User: The target is a bacterial HNH endonuclease, or possibly one domain of it: MPIESLPTFTKPARQRWESIPADTRKRLLSNVWCGHCRHETAITHFSGAIKGGDLLLVGQCTACHGDVARVIEGS

The starting binder is a nanobody: DVQLVESGGGLVQPGGSLRLSCAYSGSVSSIKAMDWYRQAPGKERELVAGININYANYADSTNYADSVKGRFTISRDSAKNTVYLQMNSLKPEDTAVYYCNAYVMRYLEQRKYWGQGTQVTVSS

Structure prediction before any mutation:
Amino acid sequence: MPIESLPTFTKPARQRWESIPADTRKRLLSNVWCGHCRHETAITHFSGAIKGGDLLLVGQCTACHGDVARVIEGS
Amino acid sequence: DVQLVESGGGLVQPGGSLRLSCAYSGSVSSIKAMDWYRQAPGKERELVAGININYANYADSTNYADSVKGRFTISRDSAKNTVYLQMNSLKPEDTAVYYCNAYVMRYLEQRKYWGQGTQVTVSS
């Protein structure tokens, strides 16, 4: 029996994320600041949570694999 | 939007120290990085030090120009929304106007915000 599950999102964060149109989600995932690369990058292997009323994605830069985060404010 | 207020510049002798401050306000959760740049007369503006702001409570990461490594330290006090540049062992070639810069990403928009600059003069 598989025990492993990777909760990528808290329930409130999943609801917020799924409310964003799919093509906009794609653009947000490719417009992330990487501090190690010092340029915009894509995020992978990310999780989501609500922090301070905003959707926070935390994951890895596709170029350098360093930690990155993306705040998506409610509009 | 984001507002930046710089302070701490002045006249100092070689070997001396100064601490610059950049207070930031507004949409602070959208700030991804804050940098110090400097511009000496007749030269292009150059990056001095940068700090990446980790909203998820990971430690902030820093980077430095080779000419200031070991002498300058960038740091952030998130409770005061302020970034500092501690400048030690100052040399005449550090004389410049120092600018605070914030890189902001909000939704699908990105912008850079600049302070008005603070003068640092290293002279005997």

How does it sit on the target?

Expert: The structures and binding effects here are all inferred by computation, not observed. Numbering runs sequentially along each chain, without an antibody scheme.

Binder Lys32, Ala33, Tyr103 and Met105 gather around Trp33, on a target strand. Binder Asp35 forms a salt bridge with target Arg38, while binder Asn52 and Tyr103 hydrogen-bond to target Arg38 and Glu40, respectively. Elsewhere, binder Ser30 and Arg106 meet target Glu73, and binder Leu108 rests against the target's helical Arg27 and Leu28.

User: Taking this design as the incumbent, how does predicted affinity change with p.Asn52Leu and p.Met105Phe?

Expert: Predicted affinity falls. In CDR2, Asn52 hydrogen-bonds to target Trp33, Arg38 and the Gly35 backbone, which a leucine side chain cannot do. In CDR3, Met105 lies against target Asn31, Val32 and Trp33, where phenylalanine would be bulkier and stiffer. The mutant has no reliable pose, and either substitution could be responsible.

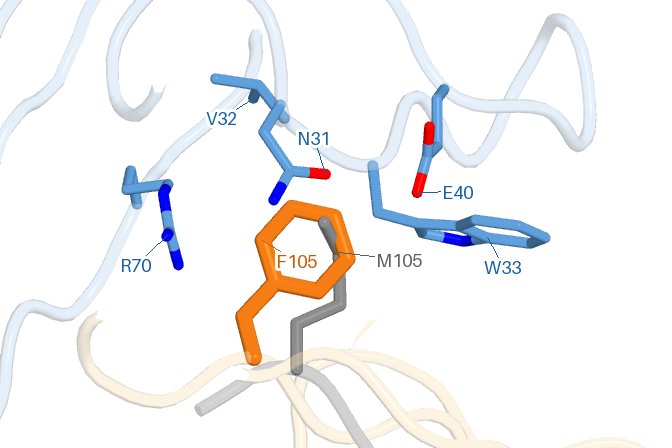
The p.Met105Phe site, with the old side chain gray, the new one orange, and target Asn31, Val32, Trp33, Glu40 and Arg70 blue. Only one of the repeated predictions is pictured each time, with dashes for its possible hydrogen bonds; the text counts only contacts that most of the models share.

User: Is binding diminished in the p.Lys32Val mutant?

Expert: No, predicted binding is greatly enhanced, and this becomes the incumbent. Both lysine and valine pack against target Trp33 from CDR1, so the contacts alone don't explain the gain. A short, rigid, uncharged side chain may fit beside the indole ring better than a long, charged one.

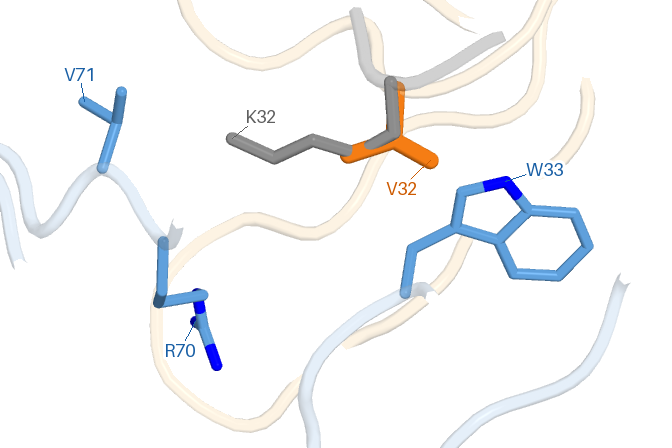
Binder p.Lys32Val with target Trp33, Arg70 and Val71.

User: Would p.Ala56Val be preferred over the incumbent?

Expert: No, the incumbent is predicted to bind better. This CDR2 position touches target Val58 with either side chain. Valine's extra bulk finds no new partner and may crowd a spot that alanine already fills.

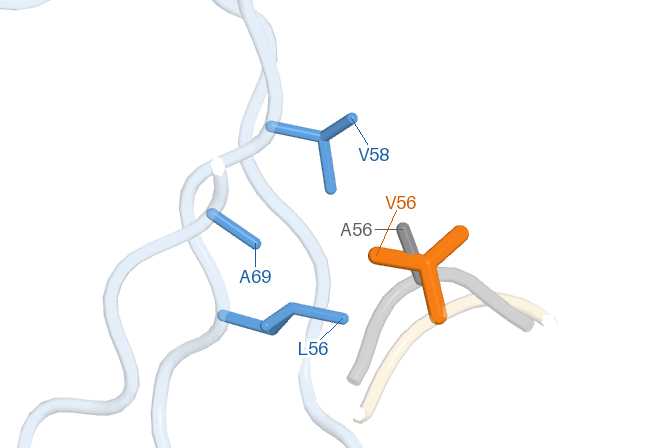
Binder p.Ala56Val with target Leu56, Val58 and Ala69.

User: Is it correct that p.Ser29Tyr with p.Ala33Gly outperforms the incumbent?

Expert: Incorrect; it is predicted to underperform by a wide margin. In the incumbent's CDR1, Ser29 hydrogen-bonds to target Glu73 and Ala33 lies against target Trp33. Tyrosine is much larger than serine, while glycine removes a methyl group and loosens the backbone. With no dependable pose for the mutant, neither explanation can be checked.

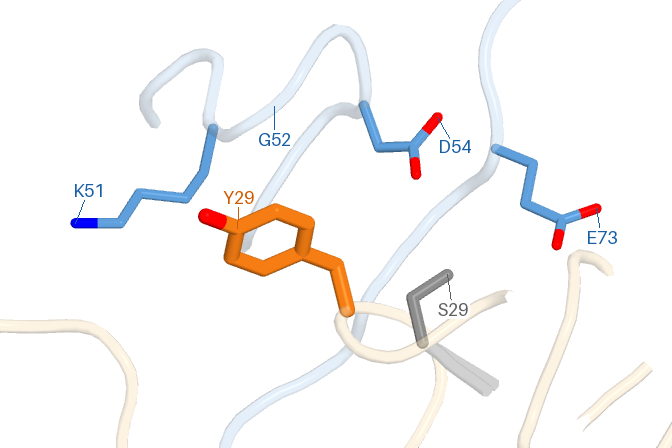
Binder p.Ser29Tyr with target Lys51, Gly52, Asp54 and Glu73.

User: My colleague thinks p.Asp35Tyr binds more poorly than the incumbent. Is that true?

Expert: Yes, far more poorly in the prediction. Asp35, in CDR1, pairs its negative charge with target Arg38. Tyrosine cannot make that salt bridge and needs more room, which plausibly explains the loss, although the mutant's placement is uncertain.

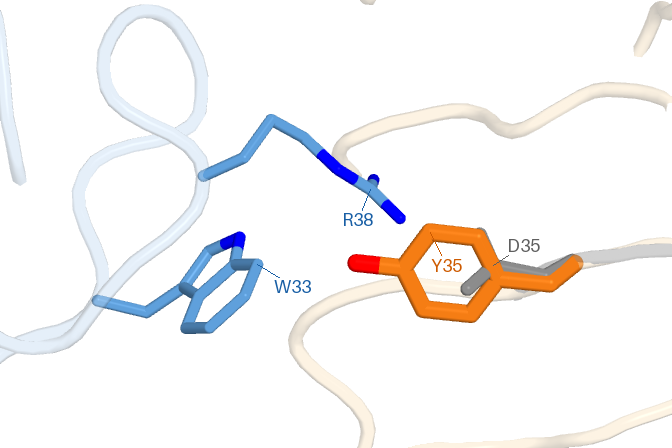
Binder p.Asp35Tyr, laid onto the earlier design's pose, with target Trp33 and Arg38.

User: Say whether p.Tyr103Leu with p.Leu108Val raises binding.

Expert: It doesn't; it lowers predicted binding. Tyr103 packs against target Trp33 and Glu40 and hydrogen-bonds to the latter, whereas leucine keeps only Trp33. Further along CDR3, Val108 still meets target Arg27 and Leu28 but falls short of Thr24, which leucine reaches. Binder Gln110 also loses its hydrogen bond to target Asn31. Both substitutions trim the interface, so their effects can't be separated.

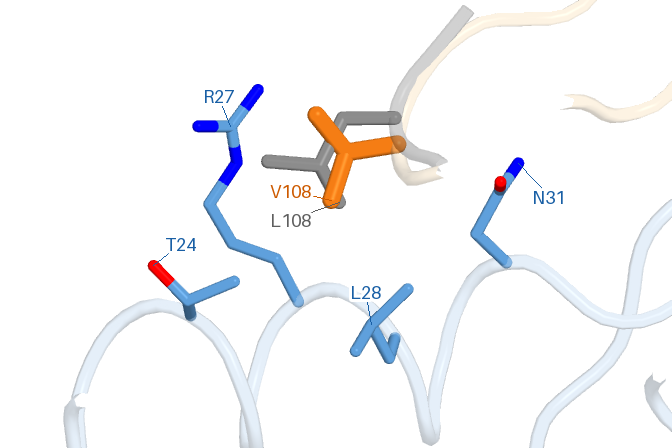
Binder p.Leu108Val with target Thr24, Arg27, Leu28 and Asn31.

User: Describe the change in predicted affinity from p.Val32Leu.

Expert: Predicted affinity falls steeply. Binder Val32 sits against target Trp33, but the leucine mutant yields no trustworthy pose. Since lysine and leucine both fare much worse than valine, hydrophobicity alone seems insufficient. The position probably needs a compact shape, perhaps with valine's branching close to the backbone.

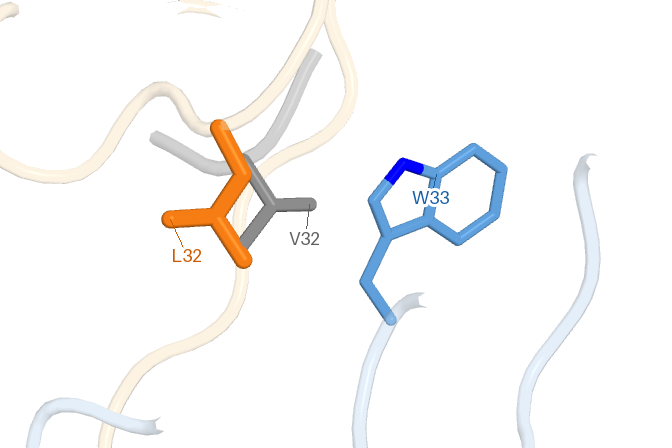
Binder p.Val32Leu with target Trp33.

User: Is binding diminished with p.Ser29Tyr and p.Arg106His?

Expert: Yes, the prediction is for diminished binding. Tyr29 gives up serine's hydrogen bond to target Glu73 and lies against target Lys51, Gly52 and Val71 instead. In CDR3, His106 touches and hydrogen-bonds to Glu73, but arginine's salt bridge is gone. The new packing may not repay the weaker polar pairing, though neither substitution is isolated.

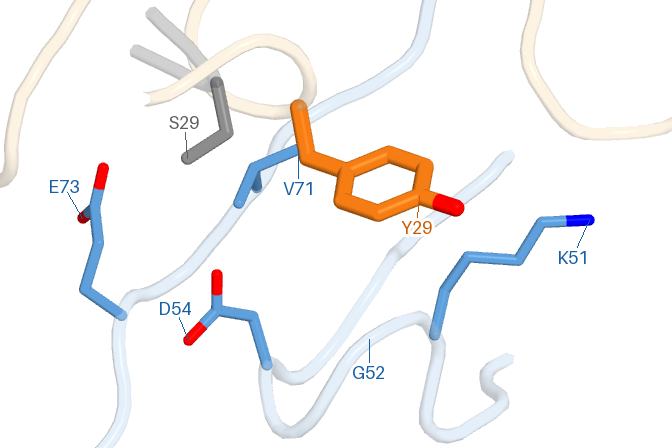
Binder p.Ser29Tyr with target Lys51, Gly52, Asp54, Val71 and Glu73.

User: Would p.Tyr58His be preferred over the incumbent?

Expert: No; neither is predicted to bind appreciably better, so the incumbent stays. Tyr58, in CDR2, rests on target Asp67, which the smaller histidine only grazes. That packing apparently contributes little.

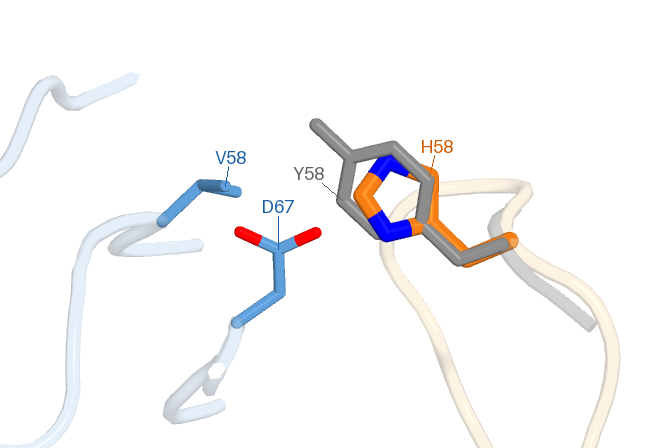
Binder p.Tyr58His with target Val58 and Asp67.

User: Is it correct that p.Ser30Arg with p.Tyr103Gln outperforms the incumbent?

Expert: Incorrect; its predicted binding is far weaker. In CDR1, Arg30 replaces serine's hydrogen bond to target Glu73 with packing and a salt bridge. Gln103 keeps target Trp33 but loses Glu40, and the bond from binder Gln110 to target Asn31 disappears. These losses echo the leucine mutant and cast suspicion on position 103, without clearing Arg30.

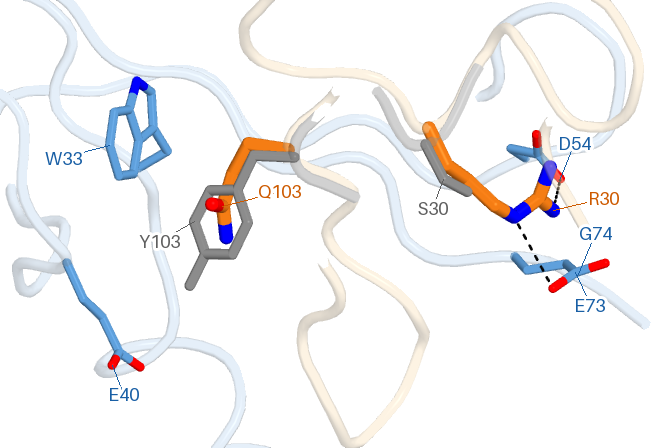
Binder p.Tyr103Gln and p.Ser30Arg with target Trp33, Glu40, Asp54, Glu73 and Gly74.

User: Does p.Ser29Ala with p.Tyr58Gln bind more poorly, as my colleague thinks?

Expert: Yes, the prediction agrees with your colleague. Lacking serine's hydroxyl, Ala29 cannot hydrogen-bond to target Glu73 and merely brushes it, along with target Asp54 and Val71. Gln58 leaves target Asp67 and finds no lasting partner. Histidine's tolerance at 58 hints that Ser29 matters more, but glutamine also removes the ring, so the cause stays open.

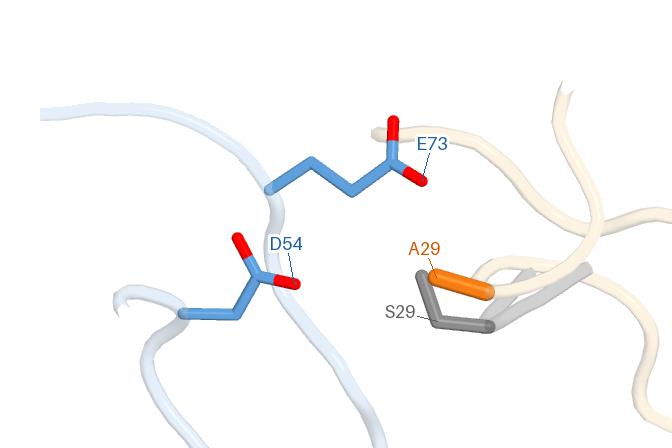
Binder p.Ser29Ala with target Asp54 and Glu73.

User: Say whether p.Gly50Tyr with p.Tyr55Trp raises binding.

Expert: It doesn't; predicted binding drops. Both positions are in CDR2. Tyr50 packs against target Arg38, which glycine hardly reaches, while the binder's framework residue Asn63 loses contact with that arginine. Trp55 keeps tyrosine's backbone hydrogen bond to target Lys51 and its packing on Val71, and binder Gln110 gains a bond to target Glu40. The contacts give no clear explanation, though either larger side chain might cause crowding.

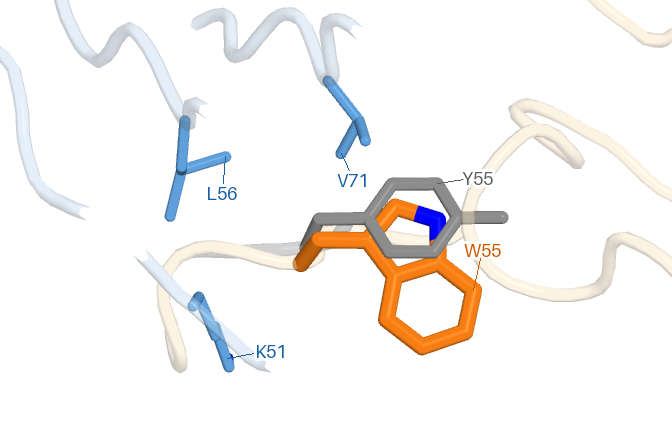
Binder p.Tyr55Trp with target Lys51, Leu56 and Val71.

User: What happens to predicted affinity with p.Tyr107Asn?

Expert: It falls. This CDR3 residue hydrogen-bonds to target Arg70 through its own backbone, and asparagine preserves that bond. The contacts therefore don't account for the decline; the ring might help shape the loop.

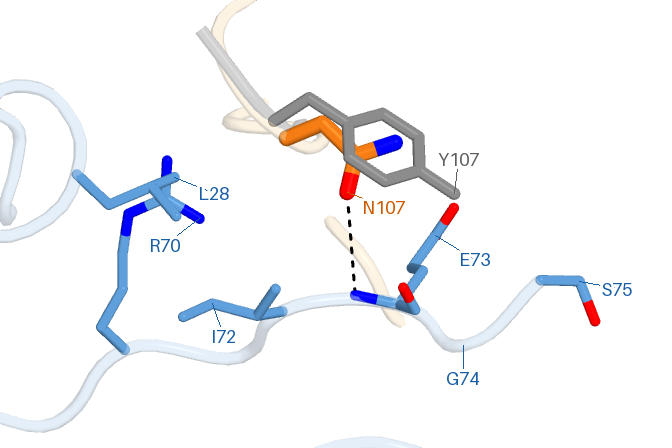
Binder p.Tyr107Asn with target Leu28, Arg70, Ile72, Glu73, Gly74 and Ser75.

User: Is binding diminished in the p.Tyr103Glu mutant?

Expert: Yes, predicted binding is greatly diminished. Glutamate still touches target Trp33 but loses the packing and hydrogen bond with Glu40, which it may also repel. Binder Asn63 and Gln110 let go of target Arg38 and Asn31, respectively. Leucine and glutamine lose Glu40 too, suggesting that tyrosine's value lies in spanning Trp33 and Glu40 with its ring and hydroxyl.

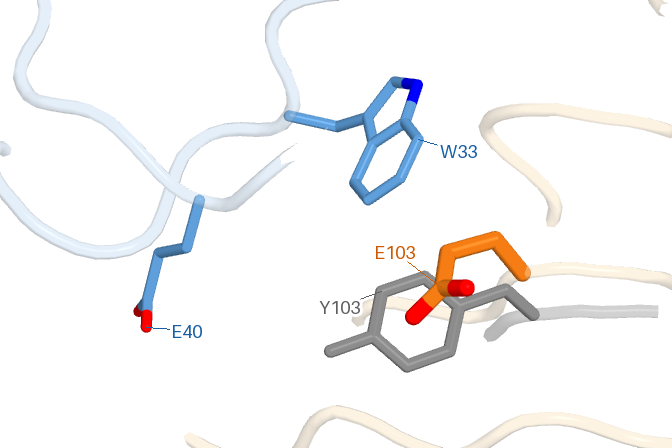
Binder p.Tyr103Glu with target Trp33 and Glu40.

User: Would p.Asp35Gln be preferred over the incumbent?

Expert: No, the incumbent is expected to bind far better. Neutral glutamine forfeits the salt bridge to target Arg38 and makes no stable contact in its place. Binder Asn52 also loses its hydrogen bond to that arginine. Taken with the tyrosine mutant, this suggests that aspartate's charge holds Arg38 within a small polar network.

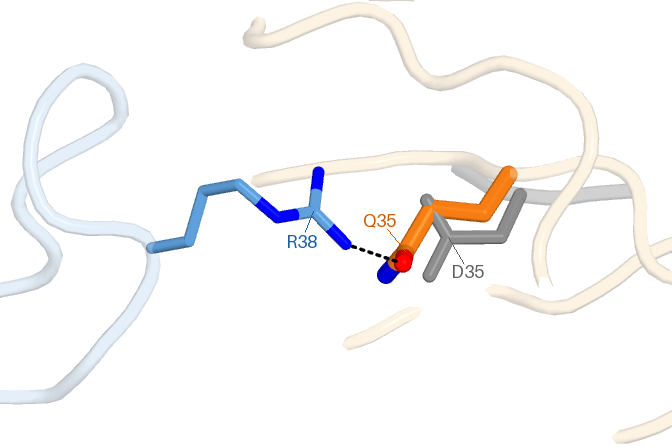
Binder p.Asp35Gln with target Arg38.

User: Is it correct that p.Asn52Gln outperforms the incumbent?

Expert: Incorrect; it falls far behind in predicted binding. Glutamine still packs on target Gly35 and hydrogen-bonds to the backbones of Trp33 and Gly35, but asparagine's bond to Arg38 is lost. A new bond from binder Gln110 to target Glu40 doesn't compensate. The extra methylene probably carries the amide out of position.

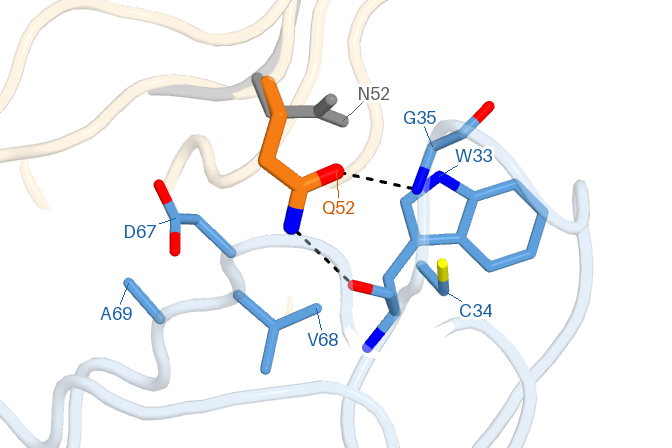
Binder p.Asn52Gln with target Trp33, Cys34, Gly35, Asp67, Val68 and Ala69, the old binder laid onto the new pose.

User: My colleague thinks p.Met105Ile binds more poorly than the incumbent. Is that so?

Expert: No, it is predicted to bind more strongly and becomes the incumbent. Isoleucine keeps target Trp33 and trades methionine's contacts with target Asn31 and Val32 for Glu40. Nearby, binder Tyr107 now packs on target Leu28. A compact, branched side chain may settle CDR3 better than flexible methionine or, possibly, bulky phenylalanine.

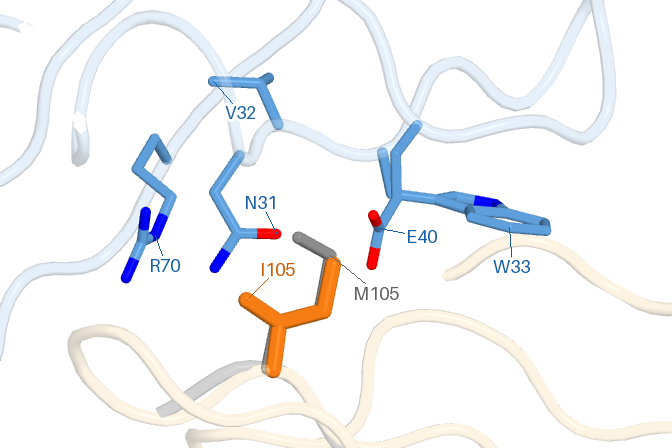
Binder p.Met105Ile with target Asn31, Val32, Trp33, Glu40 and Arg70.

User: Say whether p.Asn54Asp with p.Gln110Ser raises binding.

Expert: It does in the prediction, and both substitutions are kept. In CDR3, Gln110 only skims target Asn31 and Glu40, whereas Ser110 hydrogen-bonds to Glu40, and binder Ile105 gains contact with Asn31. Binder position 54, in CDR2, has no persistent contact before or after. Serine offers the visible explanation, but aspartate's charge could act at a distance, so neither takes sole credit.

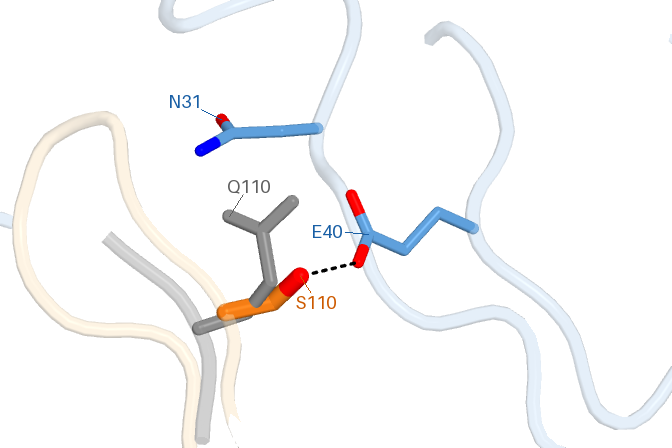
Binder p.Gln110Ser with target Asn31 and Glu40.

User: Which design is best overall, and what does this target want?

Expert: The best carries p.Lys32Val, p.Asn54Asp, p.Met105Ile and p.Gln110Ser. It is predicted to bind far better than the start, with moderate confidence in the interface. Its sequence is: DVQLVESGGGLVQPGGSLRLSCAYSGSVSSIVAMDWYRQAPGKERELVAGINIDYANYADSTNYADSVKGRFTISRDSAKNTVYLQMNSLKPEDTAVYYCNAYVIRYLESRKYWGQGTQVTVSS

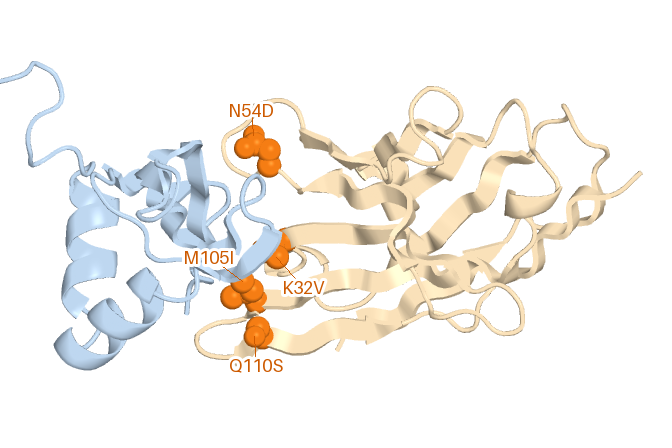
The final complex, with the target pale blue, the binder pale orange and the side chains that differ from the start as orange spheres.

The predictions favor a close fit around target Trp33, using compact, branched hydrophobic residues at binder 32 and 105, specifically valine and isoleucine. Binder Tyr103 supplies a ring for Trp33 and a hydroxyl for target Glu40, which Ser110 also engages. Target Arg38 is best met by a negative charge at binder 35 and asparagine's short amide at 52.

Around this core, the predictions favor small alanine at binder 56 and tyrosine at 107, while 58 tolerates histidine. Evidence from paired substitutions tentatively supports keeping binder Ala33 against Trp33, Leu108 against the target helix, and polar partners for target Glu73.

The changes to avoid are lengthening binder 32 or 52, neutralizing 35, and replacing Tyr103 with a side chain that cannot pair with Glu40. Added bulk or an extra salt bridge does not guarantee better predicted binding, especially when existing polar contacts are lost.